Biochemist: The target is a YtkA-like domain-containing protein from a Planctomycetota bacterium.

Target sequence: MRHSTRILSACLVLNCLWLGACSDKEQDPQGQSPAGQTPTDKAQRSPTLKANANAQGFQLELITSPHPIPLNKDFSLRFRLLDASGQPLDDSLEHITLDADMPEHGHGMKVAPVLSQDKGWIEATPLLFHMPGIWEIYVDHTQGHVTERAQLSFRVF

Starting minibinder: MIDLEAIDFEALSDETFYMVSYLFSRRWRALMGQPGAEGFADYDYDNSELAELYGEAFESLDKDSFQRLYLRYFAYKQVFRRRAAAEAAAQ

Predicted structure:
């Protein structure tokens, strides 16, 4: 009666397939630390990092080249600002600023990078993080006198 | 109290500009709701009367005044960086 009908709906069979998917997550990153990972494959694909602006006016997508950010060597950024529909903001570079600081020290980059646009992306080069520790990257969008910031934190070794 | 809206960034010594930069970052986090205030714990202001005067001035800024001042500050910061880099390269 109640037993056969609900069990024959086979929710348990789908649960077994679900447990198989959970087994795929047993590939723990700990077992894939420096030796178990293929660093060349993962290092060739820098991740797209994401942050929301502080008043939700845009979403930041940002890629570092190389990844991770090296200590005291030039690197570049590629980033874009997305509106609520997920489309790149169509705005001038004069309204967008890129900066970085070390919050523990109160100062940051010695040289400002040069920004250029490429098909909805902004390229910034060169950046130099000359000290180890926590660095924050800031992307500001200004409309009139109102500035909104998205930020990402990085540890540099 | 220092009138930050009348500040002449080019007249500041390098040491004063570094202090002002720190206070801009601190005030930004307080007004704009950004995290990471703990990072300023290692900066020592307690031995400077000038830092107290600037600190009081920054704490008195409302959000709109701060944002207008920040645009001037950021424009000057880029000039300051280029000058500092040129001086370092000449050493």
């Amino acid at each position: 009666m109640r037993h056969s009908t609900r069990i024959l709906s086979a929710c348990l069979v789908l649960n077994c397939l679900w447990l198989g998917a959970c087994s795929d997550k047993e590939q723990d990153p700990q077992g894939q630390s420096p030796a178990g990972q293929t660093p060349t494959d993962k290092a060739q694909r820098s991740p797209t990092l994401k942050a929301n602006a502080n008043a939700q006016g845009f979403q930041l997508e940002l890629i570092t080249s190389p990844h991770p950010i090296p200590l005291n060597k030039d690197f570049s950024l590629r980033f874009r600002l997305l509106d609520a529909s997920g489309q790149p903001l169509d705005d001038s570079l004069e309204h967008i600023t890129l900066d970085a600081d070390m919050p523990e020290h109160g100062h940051g980059m010695k040289v400002a990078p040069v920004l250029s646009q490429d098909k909805g992306w902004i390229e910034a080069t060169p950046l130099l993080f000359h000290m180890p520790g926590i660095w924050e990257i800031y992307v500001d969008h200004t409309q009139g006198h109102v500035t909104e910031r998205a930020q990402l934190s990085f540890r540099v070794f | 109290m220092i009138d930050l809206e009348a500040i002449d960034f080019e007249a500041l010594s390098d040491e004063t500009f570094y202090m002002v930069s720190y206070l801009f970052s601190r005030r930004w986090r307080a007004l704009m709701g950004q995290p990471g205030a703990e990072g300023f714990a290692d900066y020592d202001y307690d031995n400077s009367e000038l830092a107290e005067l600037y600190g009081e001035a920054f704490e008195s800024l409302d959000k709109d005044s701060f944002q207008r001042l920040y645009l001037r500050y950021f424009a000057y910061k880029q000039v300051f960086r280029r000058r500092a880099a040129a001086e370092a390269a000449a050493q």

Structural biologist: Every structure and outcome here is a computational prediction, and none comes from an assay.

Biochemist: The first trial makes Met32→Leu and Ala37→Val in the binder. What do the old residues touch?

Structural biologist: Met32, in helix 1, grazes target Asn54 and Thr147, while Ala37, in a loop, has no lasting contact. The pair is predicted to strengthen binding greatly and becomes the reference. Leu32 packs against target Asn54, Arg149 and Gln151, and Val37 brushes target Glu136. The binder shifts, and its Tyr70 gains a hydrogen bond to target Asp140, though its Arg29 loses one to target Tyr138. Branched leucine may fit these side chains better than flexible methionine, but neither mutation is tested alone.

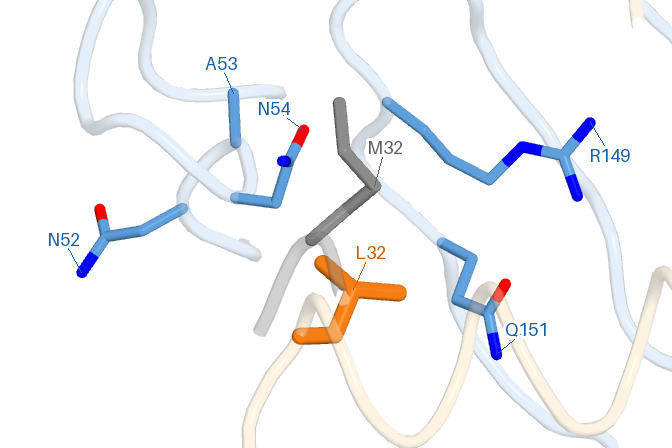
Met32→Leu near target Asn54, Arg149 and Gln151, with the old binder overlaid on the new pose, the old side chain gray, the new one orange and target residues blue. In every panel, a dashed line is a polar contact in that particular model; only those that persist from model to model count as bonds in the text.

Biochemist: What about Gly39→Pro with Phe74→Arg?

Structural biologist: Gly39, in the loop, makes no stable contact, and Phe74, in helix 3, rests on target Thr97 and Asp99. The calculation is indifferent, so the reference stays. Arg74 still packs on Thr97, adding a salt bridge to target Asp140 and a hydrogen bond to target Thr142. Pro39 only skims target Glu104. The new contacts look suitable, yet the pair gains nothing.

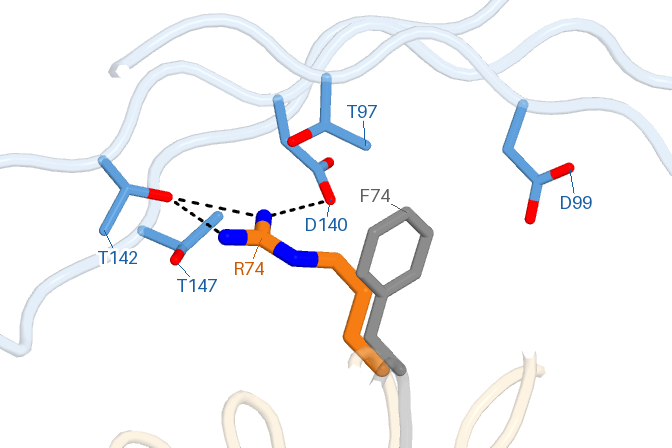
Phe74→Arg beside target Thr97, Asp99, Asp140 and Thr142.

Biochemist: And Tyr18→Arg with Ala41→Gly?

Structural biologist: Tyr18, in helix 1, lies against target His107, and loop residue Ala41 grazes target Glu104. Predicted binding is about unchanged. Arg18 packs on target Gly106 and hydrogen-bonds to its backbone, while Gly41 still brushes Glu104. One contact with this target loop may simply substitute for another.

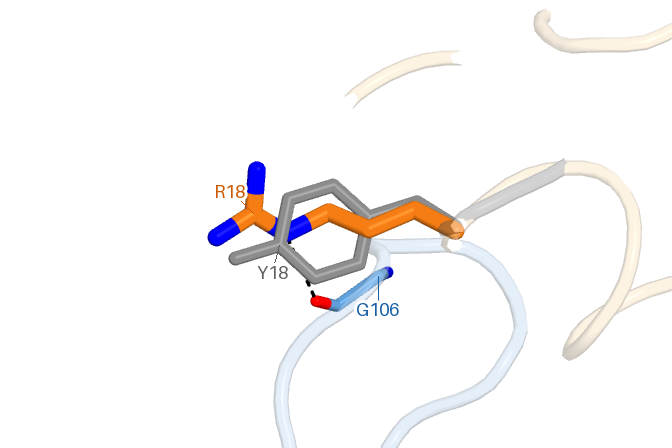
Tyr18→Arg near target Gly106, with the old binder overlaid on the new pose.

Biochemist: How does Gln34→Leu fare with Phe74→Arg?

Structural biologist: Gln34, in the loop, hydrogen-bonds to target Gln151, and Phe74 sits on target Thr97 and Asp99. The calculation favors this pair, which becomes the reference. Leu34 packs against Gln151, and Arg74 again engages target Thr97, Asp140 and Thr142. As the pose shifts, binder Val37 settles on target Pro103 and binder Phe40 on target His105. Since Arg74 brought no gain alongside Pro39, either Leu34 matters here or Pro39 masked a benefit.

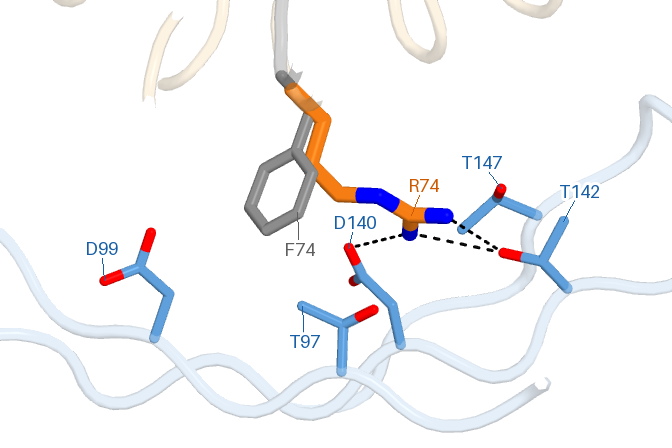
Phe74→Arg among target Thr97, Asp99, Asp140 and Thr142.

Biochemist: What happens with Phe40→Ala and Tyr73→Arg?

Structural biologist: Phe40, in the loop, packs against target Glu104 and His105, while Tyr73, in helix 3, hardly reaches target Asp101. Together the mutations are predicted to weaken binding. Ala40 loses its hold, and Arg73 merely grazes Asp101. The binder moves, breaking the backbone hydrogen bond between its Ala41 and target Glu104. Losing the ring may loosen the loop, though Arg73 could contribute.

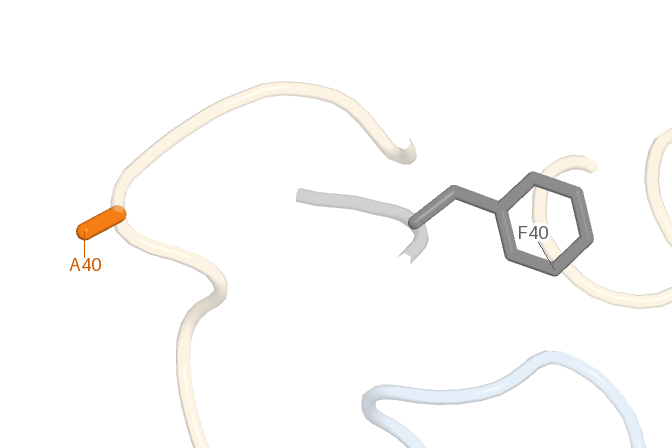
Phe40→Ala, with the old binder overlaid on the new pose and no target residue close enough to be drawn.

Biochemist: Suppose Phe40→Ala comes with Tyr22→Phe instead.

Structural biologist: Tyr22, in helix 1, lightly touches target Pro103 and Gly106, and Phe40 leans on target Glu104 and His105. This pair is neither favored nor disfavored. Phe22 brushes Pro103, Ala40 brushes Glu104, and binder Tyr18 and Ser21 come off Gly106. So the ring at position 40 appears dispensable in this setting.

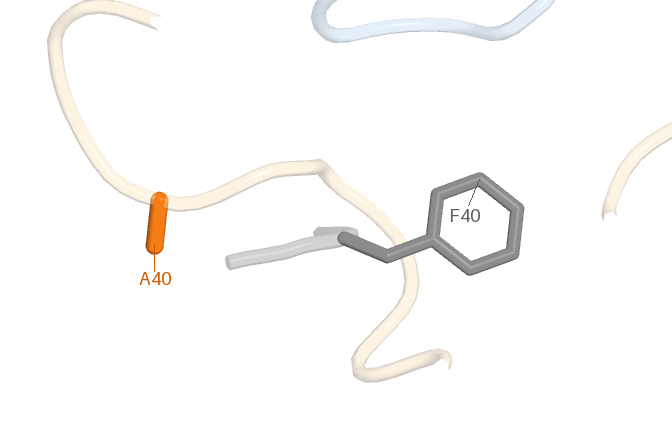
Phe40→Ala, with the old binder overlaid on the new pose and no target residue near enough to show.

Biochemist: And Tyr22→Phe with Tyr73→Arg?

Structural biologist: Tyr22 skims target Pro103 and Gly106, and Tyr73 skims target Asp101. Again the prediction hardly moves. Phe22 keeps those light contacts and Arg73 forms a salt bridge with Asp101, but the pose shifts and binder Asp64 and Arg68 leave target His145, perhaps offsetting it. Ala40 and Arg73 are each tolerated alongside Phe22, so neither alone clearly explains their joint setback.

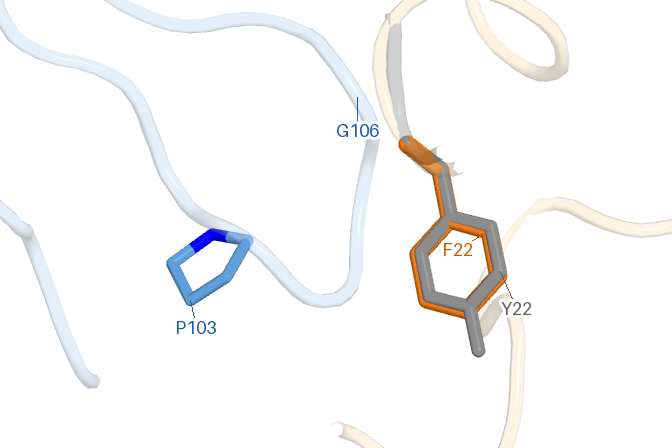
Tyr22→Phe beside target Pro103 and Gly106.

Biochemist: What does Tyr22→Phe do with Tyr43→Ala?

Structural biologist: Tyr22 has its slight contact with target Pro103 and Gly106, and Tyr43, in the loop, has no steady partner. Binding is predicted to stay much the same. Phe22 touches what tyrosine did, and Ala43 remains unengaged. The pose shifts and binder Phe40 leaves target Glu104, but apparently neither the hydroxyl at 22 nor the ring at 43 contributes much.

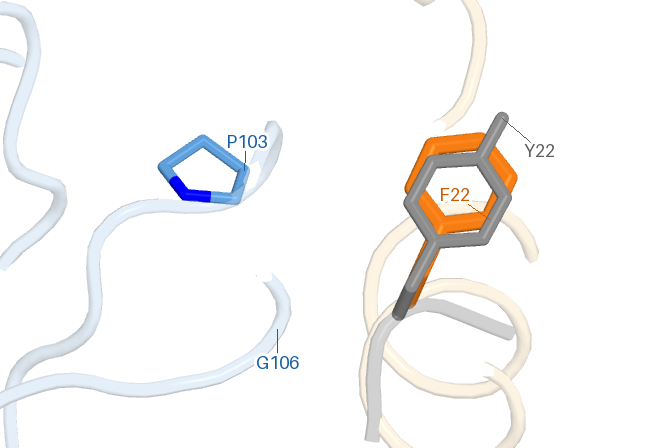
Tyr22→Phe near target Pro103 and Gly106.

Biochemist: How about Arg29→Phe with Arg74→Met?

Structural biologist: Arg29, in helix 1, forms a salt bridge with target Glu136. Arg74 forms one with target Asp140 and also contacts target Thr97 and Thr142. The calculation strongly disfavors the pair. No reliable binding arrangement emerges, so new contacts cannot be described. Neither replacement can pair with a carboxylate, which is the likely problem. Earlier designs manage with uncharged Phe74, which casts suspicion on losing Arg29 without isolating it.

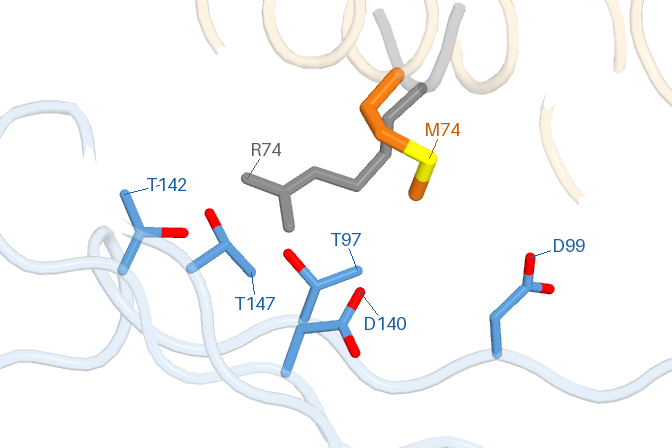
Arg74→Met with target Thr97, Asp99, Asp140 and Thr142.

Biochemist: What of Tyr22→Phe with Asn47→Asp?

Structural biologist: Tyr22 grazes target Pro103 and Gly106, while loop residue Asn47 makes no persistent contact. The outcome is level with the reference. Phe22 keeps the same light touch, and Asp47 finds no partner, so its charge probably matters little. Binder Tyr43 gains packing on target His105, while binder Phe40 and Ala41 lose interactions with target Glu104.

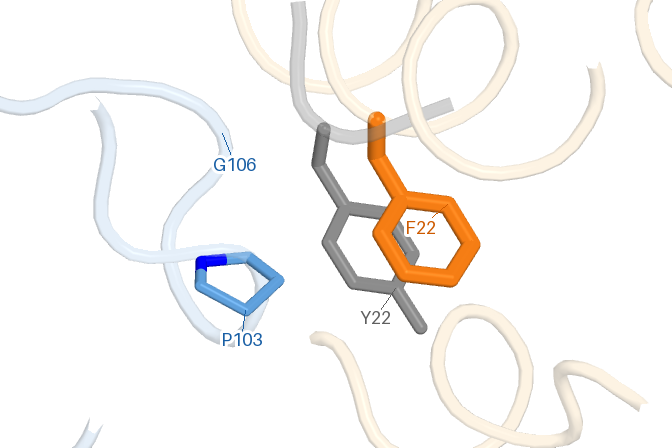
Tyr22→Phe next to target Pro103 and Gly106.

Biochemist: And Tyr18→Ser with Ser21→Tyr?

Structural biologist: Both are in helix 1, where Tyr18 packs on target Gly106 and His107, and Ser21 on Gly106. This swap is disfavored by the calculation. Ser18 loses contact, while Tyr21 lies against target Asp101, Pro103 and Gly106. The binder shifts, and its Phe40 leaves target Glu104 and His105. Bulk at 21 may displace the binder's loop, although losing Tyr18 could also cost something.

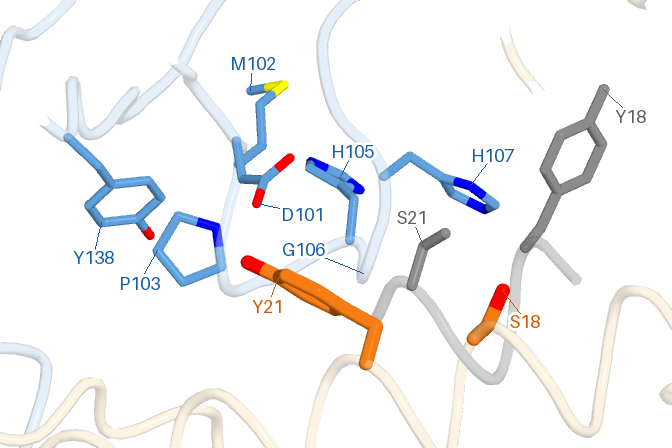
Ser21→Tyr and Tyr18→Ser near target Asp101, Pro103, Gly106 and His107.

Biochemist: What about Ser21→Arg with Leu71→Gln?

Structural biologist: Ser21 sits against target Gly106, and Leu71, in helix 3, against target Thr142 and His145. The prediction is weaker binding. Arg21 packs on target Asp101 and hydrogen-bonds to the backbone of target Gly106 and His107. Gln71 trades leucine's packing for a hydrogen bond to target Thr147. The pose shifts, and binder Ala41 again loses its backbone bond to target Glu104. Crowding at 21 or lost nonpolar packing at 71 may outweigh the new hydrogen bonds.

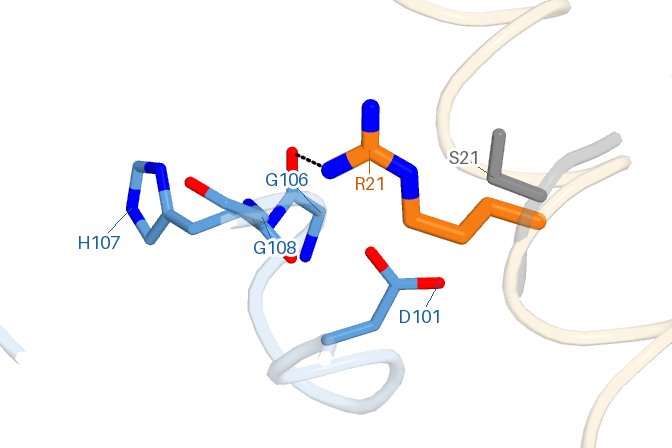
Ser21→Arg beside target Asp101, Gly106 and His107.

Biochemist: How do Val37→Ala and Arg68→Ala fare?

Structural biologist: Val37 packs against target Pro103 and Glu104, and Arg68, in helix 3, against target His145. The calculation sees little difference. Neither alanine keeps a steady contact, and binder Phe40 leaves target His105. The contacts don't explain why these losses cost so little.

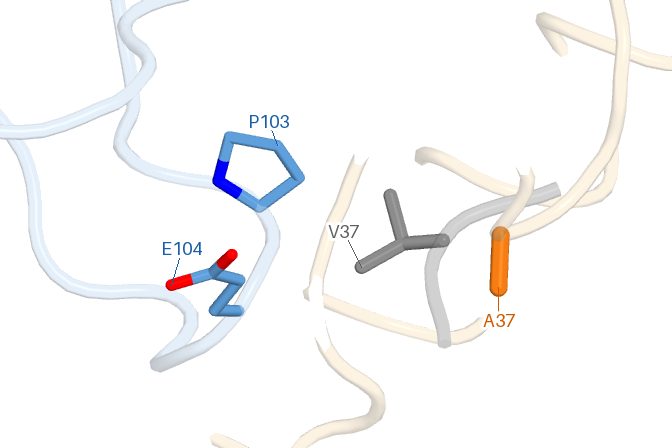
Val37→Ala near target Pro103 and Glu104.

Biochemist: And Gln67→Arg with Leu71→Ile?

Structural biologist: Gln67, in helix 3, packs on target Val146 and Thr147 and hydrogen-bonds to the Thr147 backbone. Leu71 rests on target Thr142 and His145. These mutations are predicted to weaken binding sharply, and the variant has no trustworthy placement on the target. Arginine may be unable to reproduce glutamine's backbone bond, and isoleucine, branching nearer the helix, may pack poorly. Either could be responsible.

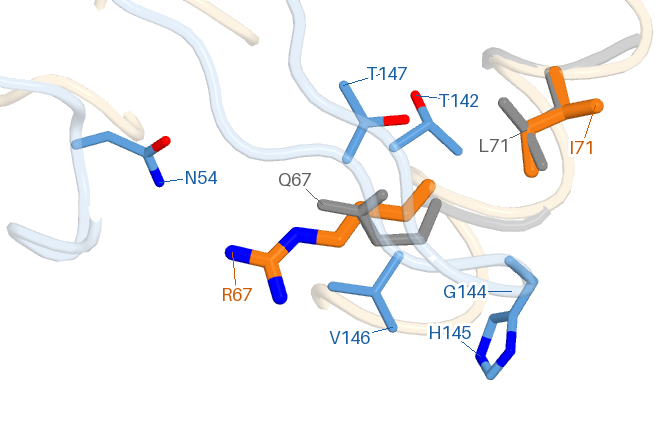
Gln67→Arg and Leu71→Ile near target Thr142, His145, Val146 and Thr147, with the variant overlaid on the earlier design's pose.

Biochemist: What happens with Val37→Ile and Arg74→Lys?

Structural biologist: Val37 lies on target Pro103 and Glu104, and Arg74 engages target Thr97, Asp140 and Thr142. Predicted binding holds roughly steady, so the reference stays. Ile37 packs on Pro103, while Lys74 keeps the Asp140 salt bridge and hydrogen-bonds to Thr97. Both substitutions preserve the side chain's character, which probably explains the tolerance.

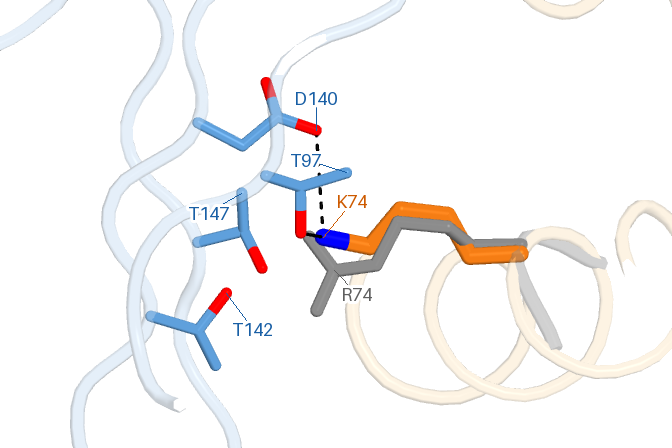
Arg74→Lys among target Thr97, Asp140 and Thr142.

Biochemist: Which design is best overall?

Structural biologist: The one from the fourth trial, carrying Met32→Leu, Gln34→Leu, Ala37→Val and Phe74→Arg. It is strongly favored over the start, and its interface is predicted with confidence.

Final sequence: MIDLEAIDFEALSDETFYMVSYLFSRRWRALLGLPGVEGFADYDYDNSELAELYGEAFESLDKDSFQRLYLRYRAYKQVFRRRAAAEAAAQ

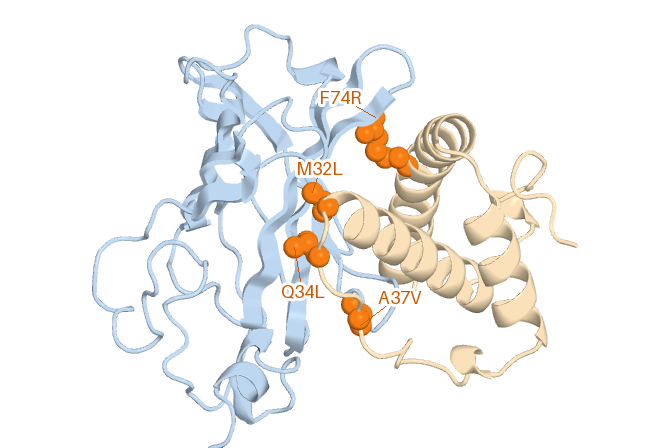
The whole final complex, with the target pale blue, the binder pale orange and side chains that differ from the start as orange spheres.

Biochemist: So what does this target want from a binder?

Structural biologist: The predictions favor positive side chains facing its acidic strand residues: binder Arg29 at target Glu136, arginine or lysine at 74 near target Asp140, and binder Lys77 and Arg81 near target Asp99. They also favor nonpolar packing, with binder Leu32 and Leu34 around target Gln151, and binder Leu71 on target Thr142 and His145. Binder Trp28, Gln67 and Tyr70 gather around target Thr147, with Gln67 bonding to its backbone. Trp28, Tyr70, Lys77 and Arg81 are never varied, so their roles rest on modelled contacts alone.

Binder positions 22, 37, 43, 47 and 68 appear tolerant. The predictions argue against bulky residues at 21, replacing Arg29 and Arg74 together with nonpolar residues, combining Ala40 with Arg73, and disturbing Gln67 and Leu71. All these warnings come from paired mutations, so individual blame remains uncertain.